Biochemist: How does a nanobody grip a site where aromatic side chains lie beside charged ones, so that burying one kind risks stranding the other? This site belongs to a GspG C-terminal domain-containing protein (type II secretion system) from Phragmitibacter flavus.

Target: MKSEPLAPVVMHDAAAEMSNMLANPERNPEERIQAVREVLYLFRQGFGDNPPGHNEMVVSALIGENNKRTALLPKDSPAIKDGALVDAWGTPYWFHALSAKQMEIRSAGPDKELFTQDDLVVE

Starting nanobody: EVQLVESGGGLVQPGGSLRLSCAASGGTLSTGVAGWFRQAPGKEREFVAAIDLDTGHTAYADSVKGRFTISADNSKNTAYLQMNSLKPEDTAVYYCAKLIRGNDWDWGQGTLVTVSS

Modelled complex:
Amino acid sequence: MKSEPLAPVVMHDAAAEMSNMLANPERNPEERIQAVREVLYLFRQGFGDNPPGHNEMVVSALIGENNKRTALLPKDSPAIKDGALVDAWGTPYWFHALSAKQMEIRSAGPDKELFTQDDLVVE
Amino acid sequence: EVQLVESGGGLVQPGGSLRLSCAASGGTLSTGVAGWFRQAPGKEREFVAAIDLDTGHTAYADSVKGRFTISADNSKNTAYLQMNSLKPEDTAVYYCAKLIRGNDWDWGQGTLVTVSS
């Protein structure tokens, strides 16, 4: 039996733009969280479903650890800290899957505490 | 519709420990997000801890990090809050909650925790 090496990860044409939309300091926090929604939409267009799991597993799938070996974000994107997508305040987004195709995305907002009044939530 | 019943509250000295339980009926605690909130007299209800029941991912308020642990036992349809190193500032009614979506939660009835000498 012979093992095959994994195919190299190939960068999607939109990946640099997506990374910029997520990390650009000139974009307000609502624009950034909408960009997370857009990256997940692009993922669904190619894969049918959202990436499963919590933030680090979502990031793993977005950087090319998926069955198509296709990255929708560069692994060195400034939007990624310690393997997680972070909001404008450096706090990891909370992902809550409502279904395989519906993801609720939550930013903790300026107070950096989830489930408080200044949270931003999009679907 | 899920119904949530908290238990395990009581009087405890500073530095002590309590374990709160949240039993669910009419629904499951094996999927989605469960949480604990608390409300001290004269204050607004505040977030304490959450767990994603599908992934095990957790979040905690800064005021309880390192002292409180949220967990769940799917076989008992029950979520828990282990509270260690309790302080008088932890005195509150503690509510179990199940996230519906956004900022909408199903709430339990509450269990009182009093931390006092």

Structural biologist: Structures and binding outcomes here are all computed predictions, not measurements. Numbering runs sequentially along each chain. Each step changes one binder residue and is compared with the working design, the best so far.

Biochemist: In CDR2, T55 rests against the target's G53. What does T55N do?

Structural biologist: The modelled interaction is essentially unchanged, so threonine stays. Asparagine only grazes the target's G53 and H54, apparently adding little.

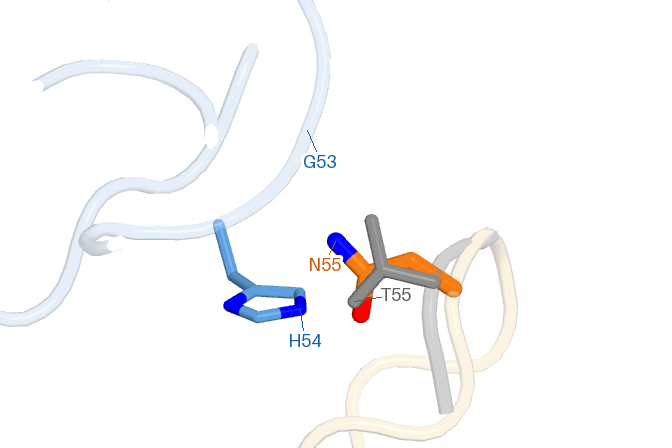
T55N beside target G53 and H54, with the old side chain gray, the new one orange and target residues blue. These views use one predicted model apiece and draw its polar contacts as dashes; the description keeps to bonds found in a majority of the models.

Biochemist: Nearby, H57 lies against the target's H54 and W94. What about H57Q?

Structural biologist: The modelled interaction gets stronger, and Q57 enters the working design. Glutamine touches the same residues, so contacts alone don't explain it. Perhaps a flexible amide fits them better than a ring.

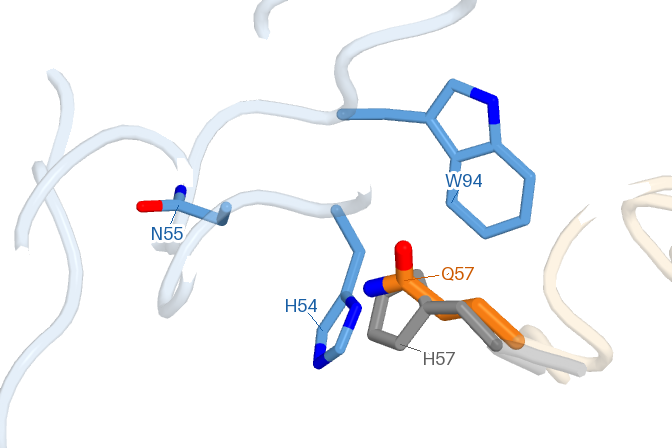
H57Q with target H54, N55 and W94.

Biochemist: A59, also in CDR2, touches the target's W94 and L114. And A59F?

Structural biologist: That weakens the modelled interaction. Phenylalanine also reaches the target's F115, but binder Q57 comes off W94, suggesting that the bulk displaces a neighbour.

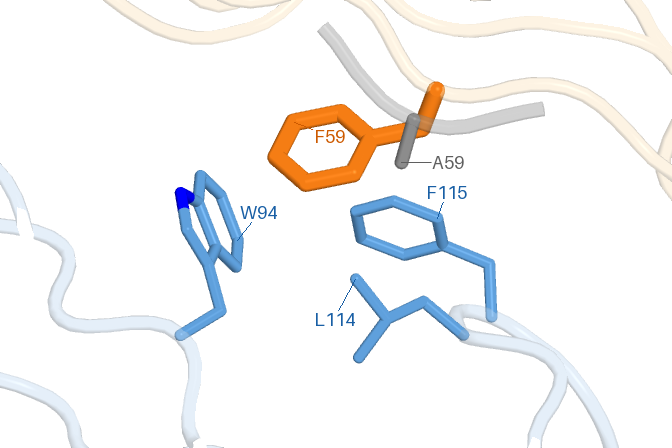
A59F with target W94, L114 and F115.

Biochemist: L99 in CDR3 just brushes the target's E104 and R106. How does L99V fare?

Structural biologist: The modelled interaction gets weaker. Valine has no consistent target contact, and binder D62 loses its backbone hydrogen bond to the target's E113, though also a like-charge encounter with it. The shorter side chain may change how the whole nanobody sits.

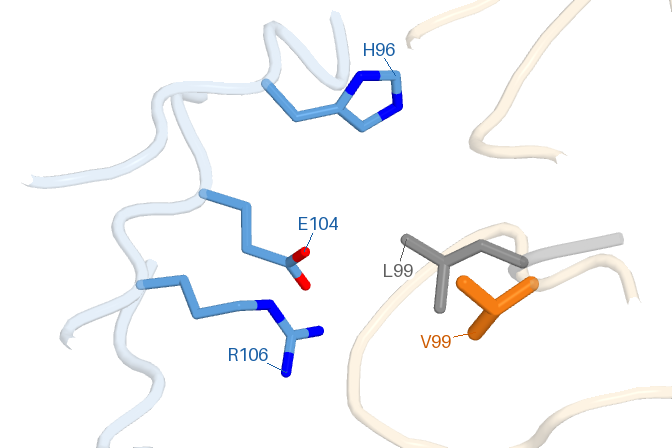
L99V with target H96, E104 and R106.

Biochemist: What happens with A59M, at the alanine against the target's W94 and L114?

Structural biologist: The modelled interaction becomes much weaker. Methionine keeps those partners, but binder Q57 again loses W94. Even a flexible side chain seems too large here.

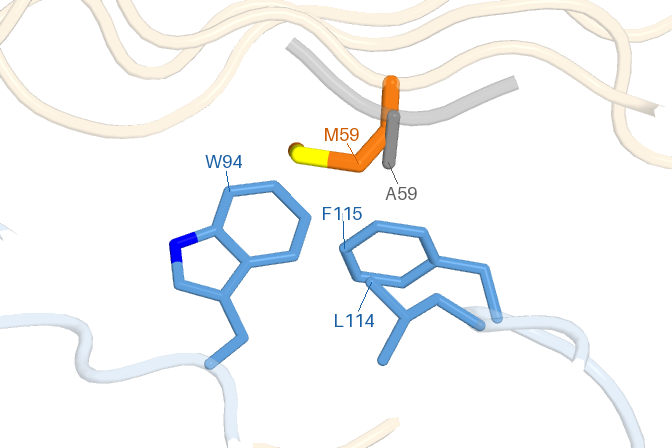
A59M with target W94, L114 and F115.

Biochemist: R101 in CDR3 forms a salt bridge with the target's E123. What comes of R101T?

Structural biologist: The modelled interaction holds about level, and arginine stays. Threonine hydrogen-bonds to the target's E104 and E123, which plausibly makes up for the lost charge pairing.

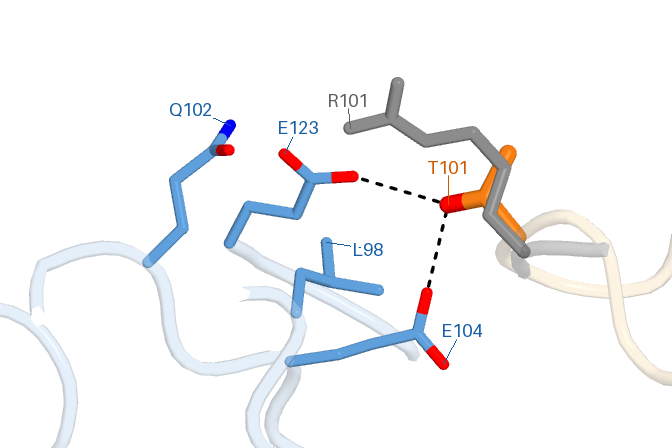
R101T with target L98, Q102, E104 and E123.

Biochemist: T58 in CDR2 skims the target's W94. Does T58A matter?

Structural biologist: There is no real change in the modelled interaction, so it isn't adopted. Alanine skims W94 too, suggesting that the threonine side chain contributes little.

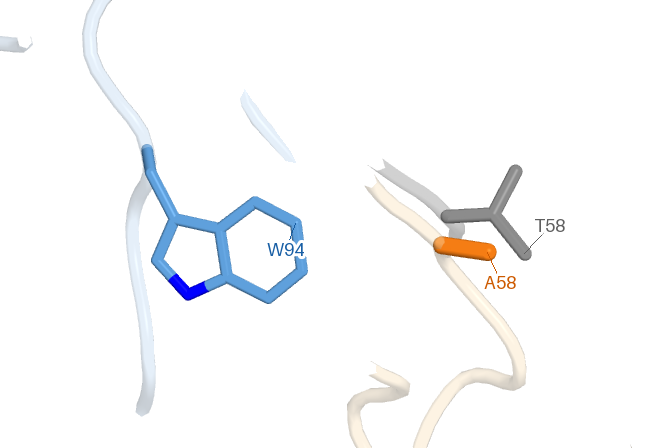
T58A beside target W94.

Biochemist: What about T55Y, replacing the threonine against the target's G53?

Structural biologist: The modelled interaction strengthens, and Y55 is carried forward. Tyrosine lies against G53 and hydrogen-bonds to its backbone, while binder L99 settles onto the target's H96. Glycine leaves the backbone accessible, which probably suits a long, flat side chain with a polar tip.

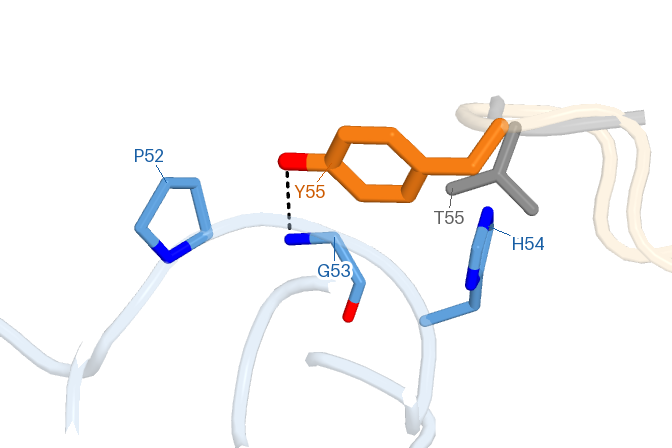
T55Y with target P52, G53 and H54.

Biochemist: Q57 sits against the target's H54 and W94. How does Q57L compare?

Structural biologist: It gives a weaker modelled interaction. Leucine keeps W94 but loses H54, so spanning both may take glutamine's reach and polar end.

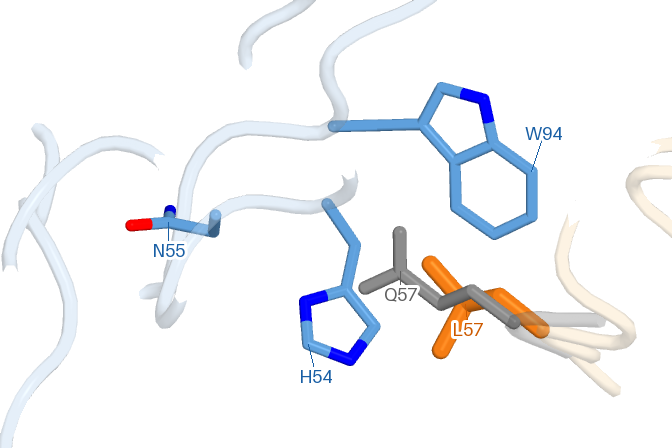
Q57L with target H54, N55 and W94.

Biochemist: D52 in CDR2 also leans on the target's W94. And D52P?

Structural biologist: The modelled interaction gets far weaker. Proline still touches W94, and binder Q57 even gains a backbone hydrogen bond to it, but binder L99 leaves the target's H96. Proline's rigid ring may reshape CDR2 and shift the fit elsewhere.

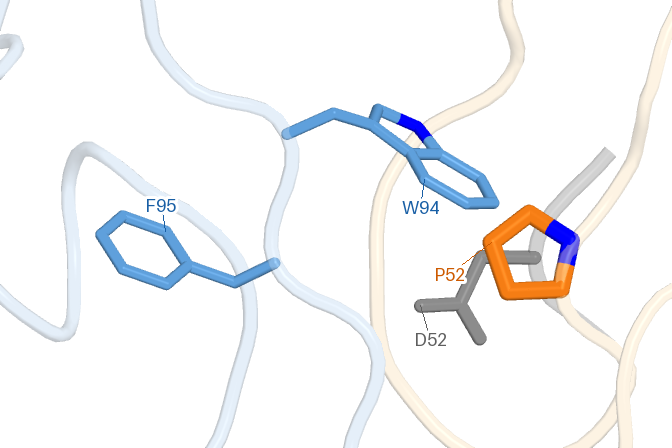
D52P with target W94 and F95.

Biochemist: What does Q57G do to the glutamine spanning the target's H54 and W94?

Structural biologist: It weakens the modelled interaction sharply. Glycine hardly reaches W94, and binder Y55 loses its hydrogen bond to the target's G53. Glutamine probably both fills space and steadies the loop.

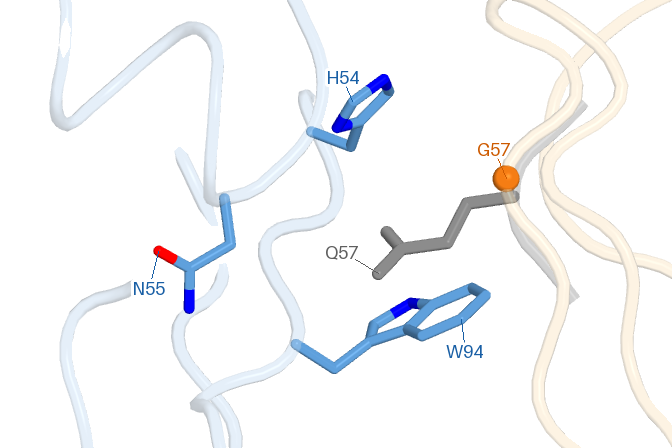
Q57G with target H54, N55 and W94.

Biochemist: In CDR1, V33 contacts the target's W94 and H96. What about V33N?

Structural biologist: The modelled interaction gets stronger, so N33 joins Y55 and Q57 in the working design. Its partners are unchanged, leaving the cause uncertain. A small amide may suit rings that carry polar nitrogens.

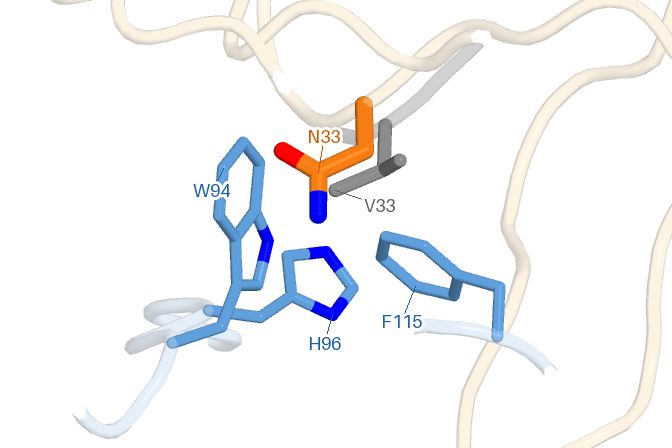
V33N with target W94, H96 and F115.

Biochemist: With N33 against the target's W94 and H96, what follows from N33Y?

Structural biologist: A weaker modelled interaction. Tyrosine keeps both, touches the target's F95 and hydrogen-bonds to its backbone, but binder D52 and Q57 lose W94. The ring seems to win its contacts at CDR2's expense.

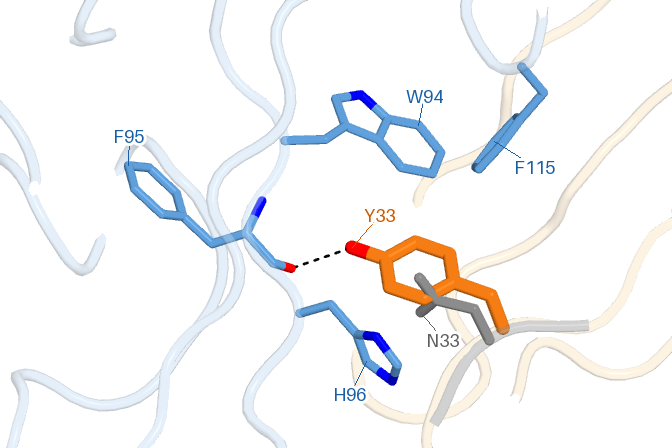
N33Y with target W94, F95, H96 and F115.

Biochemist: And N33I, at that same asparagine on the target's W94 and H96?

Structural biologist: The modelled interaction weakens, although isoleucine touches both. Like valine, it is nonpolar and branched near the backbone, and either feature could make it fit less well than asparagine.

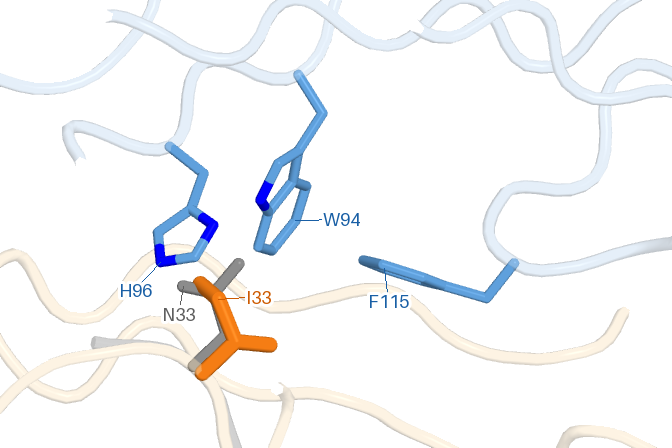
N33I with target W94, H96 and F115.

Biochemist: A59 now rests on the target's W94. How does A59G turn out?

Structural biologist: The modelled interaction gets weaker, and glycine keeps only a glancing contact with W94. Taken with phenylalanine and methionine, this suggests a space about right for a methyl group.

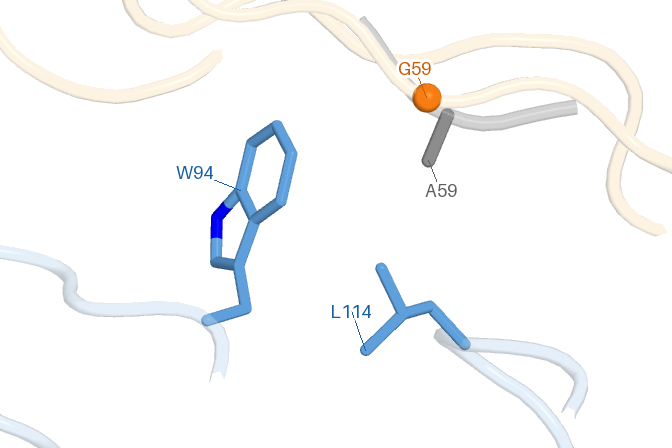
A59G with target W94 and L114.

Biochemist: N103 in CDR3 hydrogen-bonds to the target's R106. What does N103L do?

Structural biologist: It leaves the modelled interaction weaker. Leucine merely brushes the target's R106 and Q117. It is similar in size but cannot hydrogen-bond through its side chain, the likely reason for the loss.

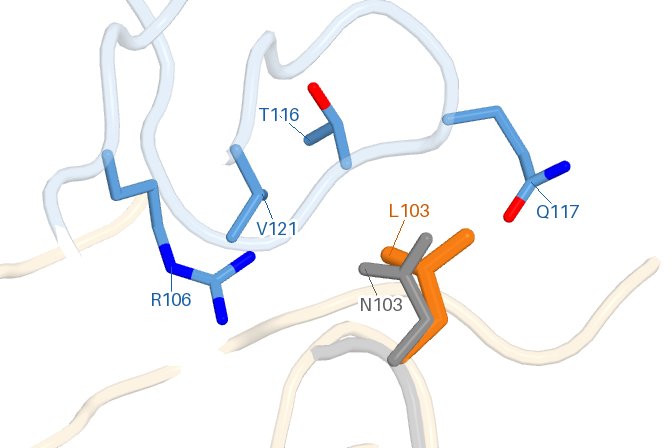
N103L with target R106, T116, Q117 and V121.

Biochemist: T58 still only skims the target's W94. What about T58I?

Structural biologist: The modelled interaction stays much the same, and threonine remains. Isoleucine, like alanine, scarcely meets W94, so this position appears peripheral.

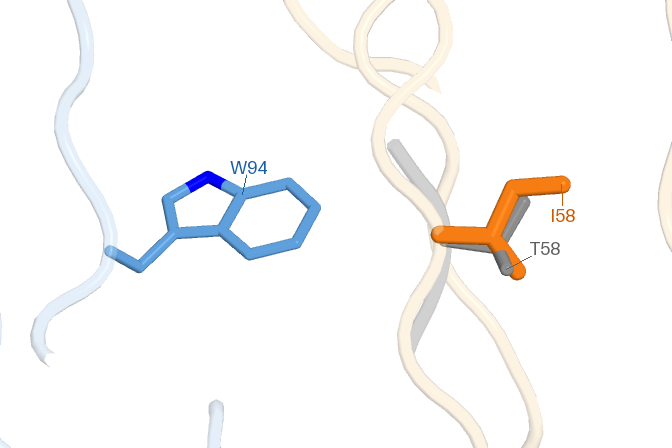
T58I beside target W94.

Biochemist: Which design comes out best overall?

Structural biologist: The one carrying V33N/T55Y/H57Q. Its modelled interaction is far stronger than the starting design's, and the interface is predicted with confidence.

Final nanobody: EVQLVESGGGLVQPGGSLRLSCAASGGTLSTGNAGWFRQAPGKEREFVAAIDLDYGQTAYADSVKGRFTISADNSKNTAYLQMNSLKPEDTAVYYCAKLIRGNDWDWGQGTLVTVSS

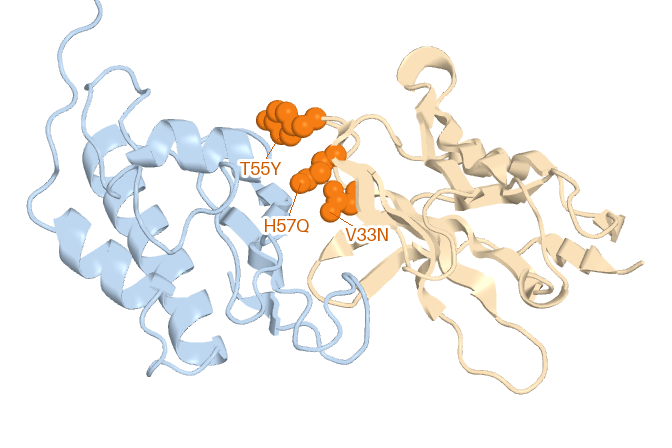
The final complex, with the target pale blue, the binder pale orange and side chains that differ from the start as orange spheres.

Biochemist: So what does this target want from a binder?

Structural biologist: The predictions favor a close fit around the target's W94, shared among binder N33, D52, Q57 and A59. They prefer a small amide at 33, a longer one at 57 that also reaches the target's H54, and alanine at 59. Tyrosine suits 55, lying along the target's G53, H54 and M57.

In CDR3, they favor leucine at 99, against the target's H96, and a hydrogen-bonding side chain at 103 for the target's R106. Either arginine or threonine serves at 101, facing the target's E123. Binder F47, A50 and W105 cover the target's F115, and G102 makes backbone hydrogen bonds to the target's E104 and R106, though no mutation tests these positions.

Binder position 58 is tolerant. The predictions argue against bulk at 33 or 59, proline at 52, glycine at 57 or 59, valine at 99, and nonpolar replacements for the amides at 33, 57 and 103. Above all, they discourage gaining a contact by pushing a neighbour off the target's W94.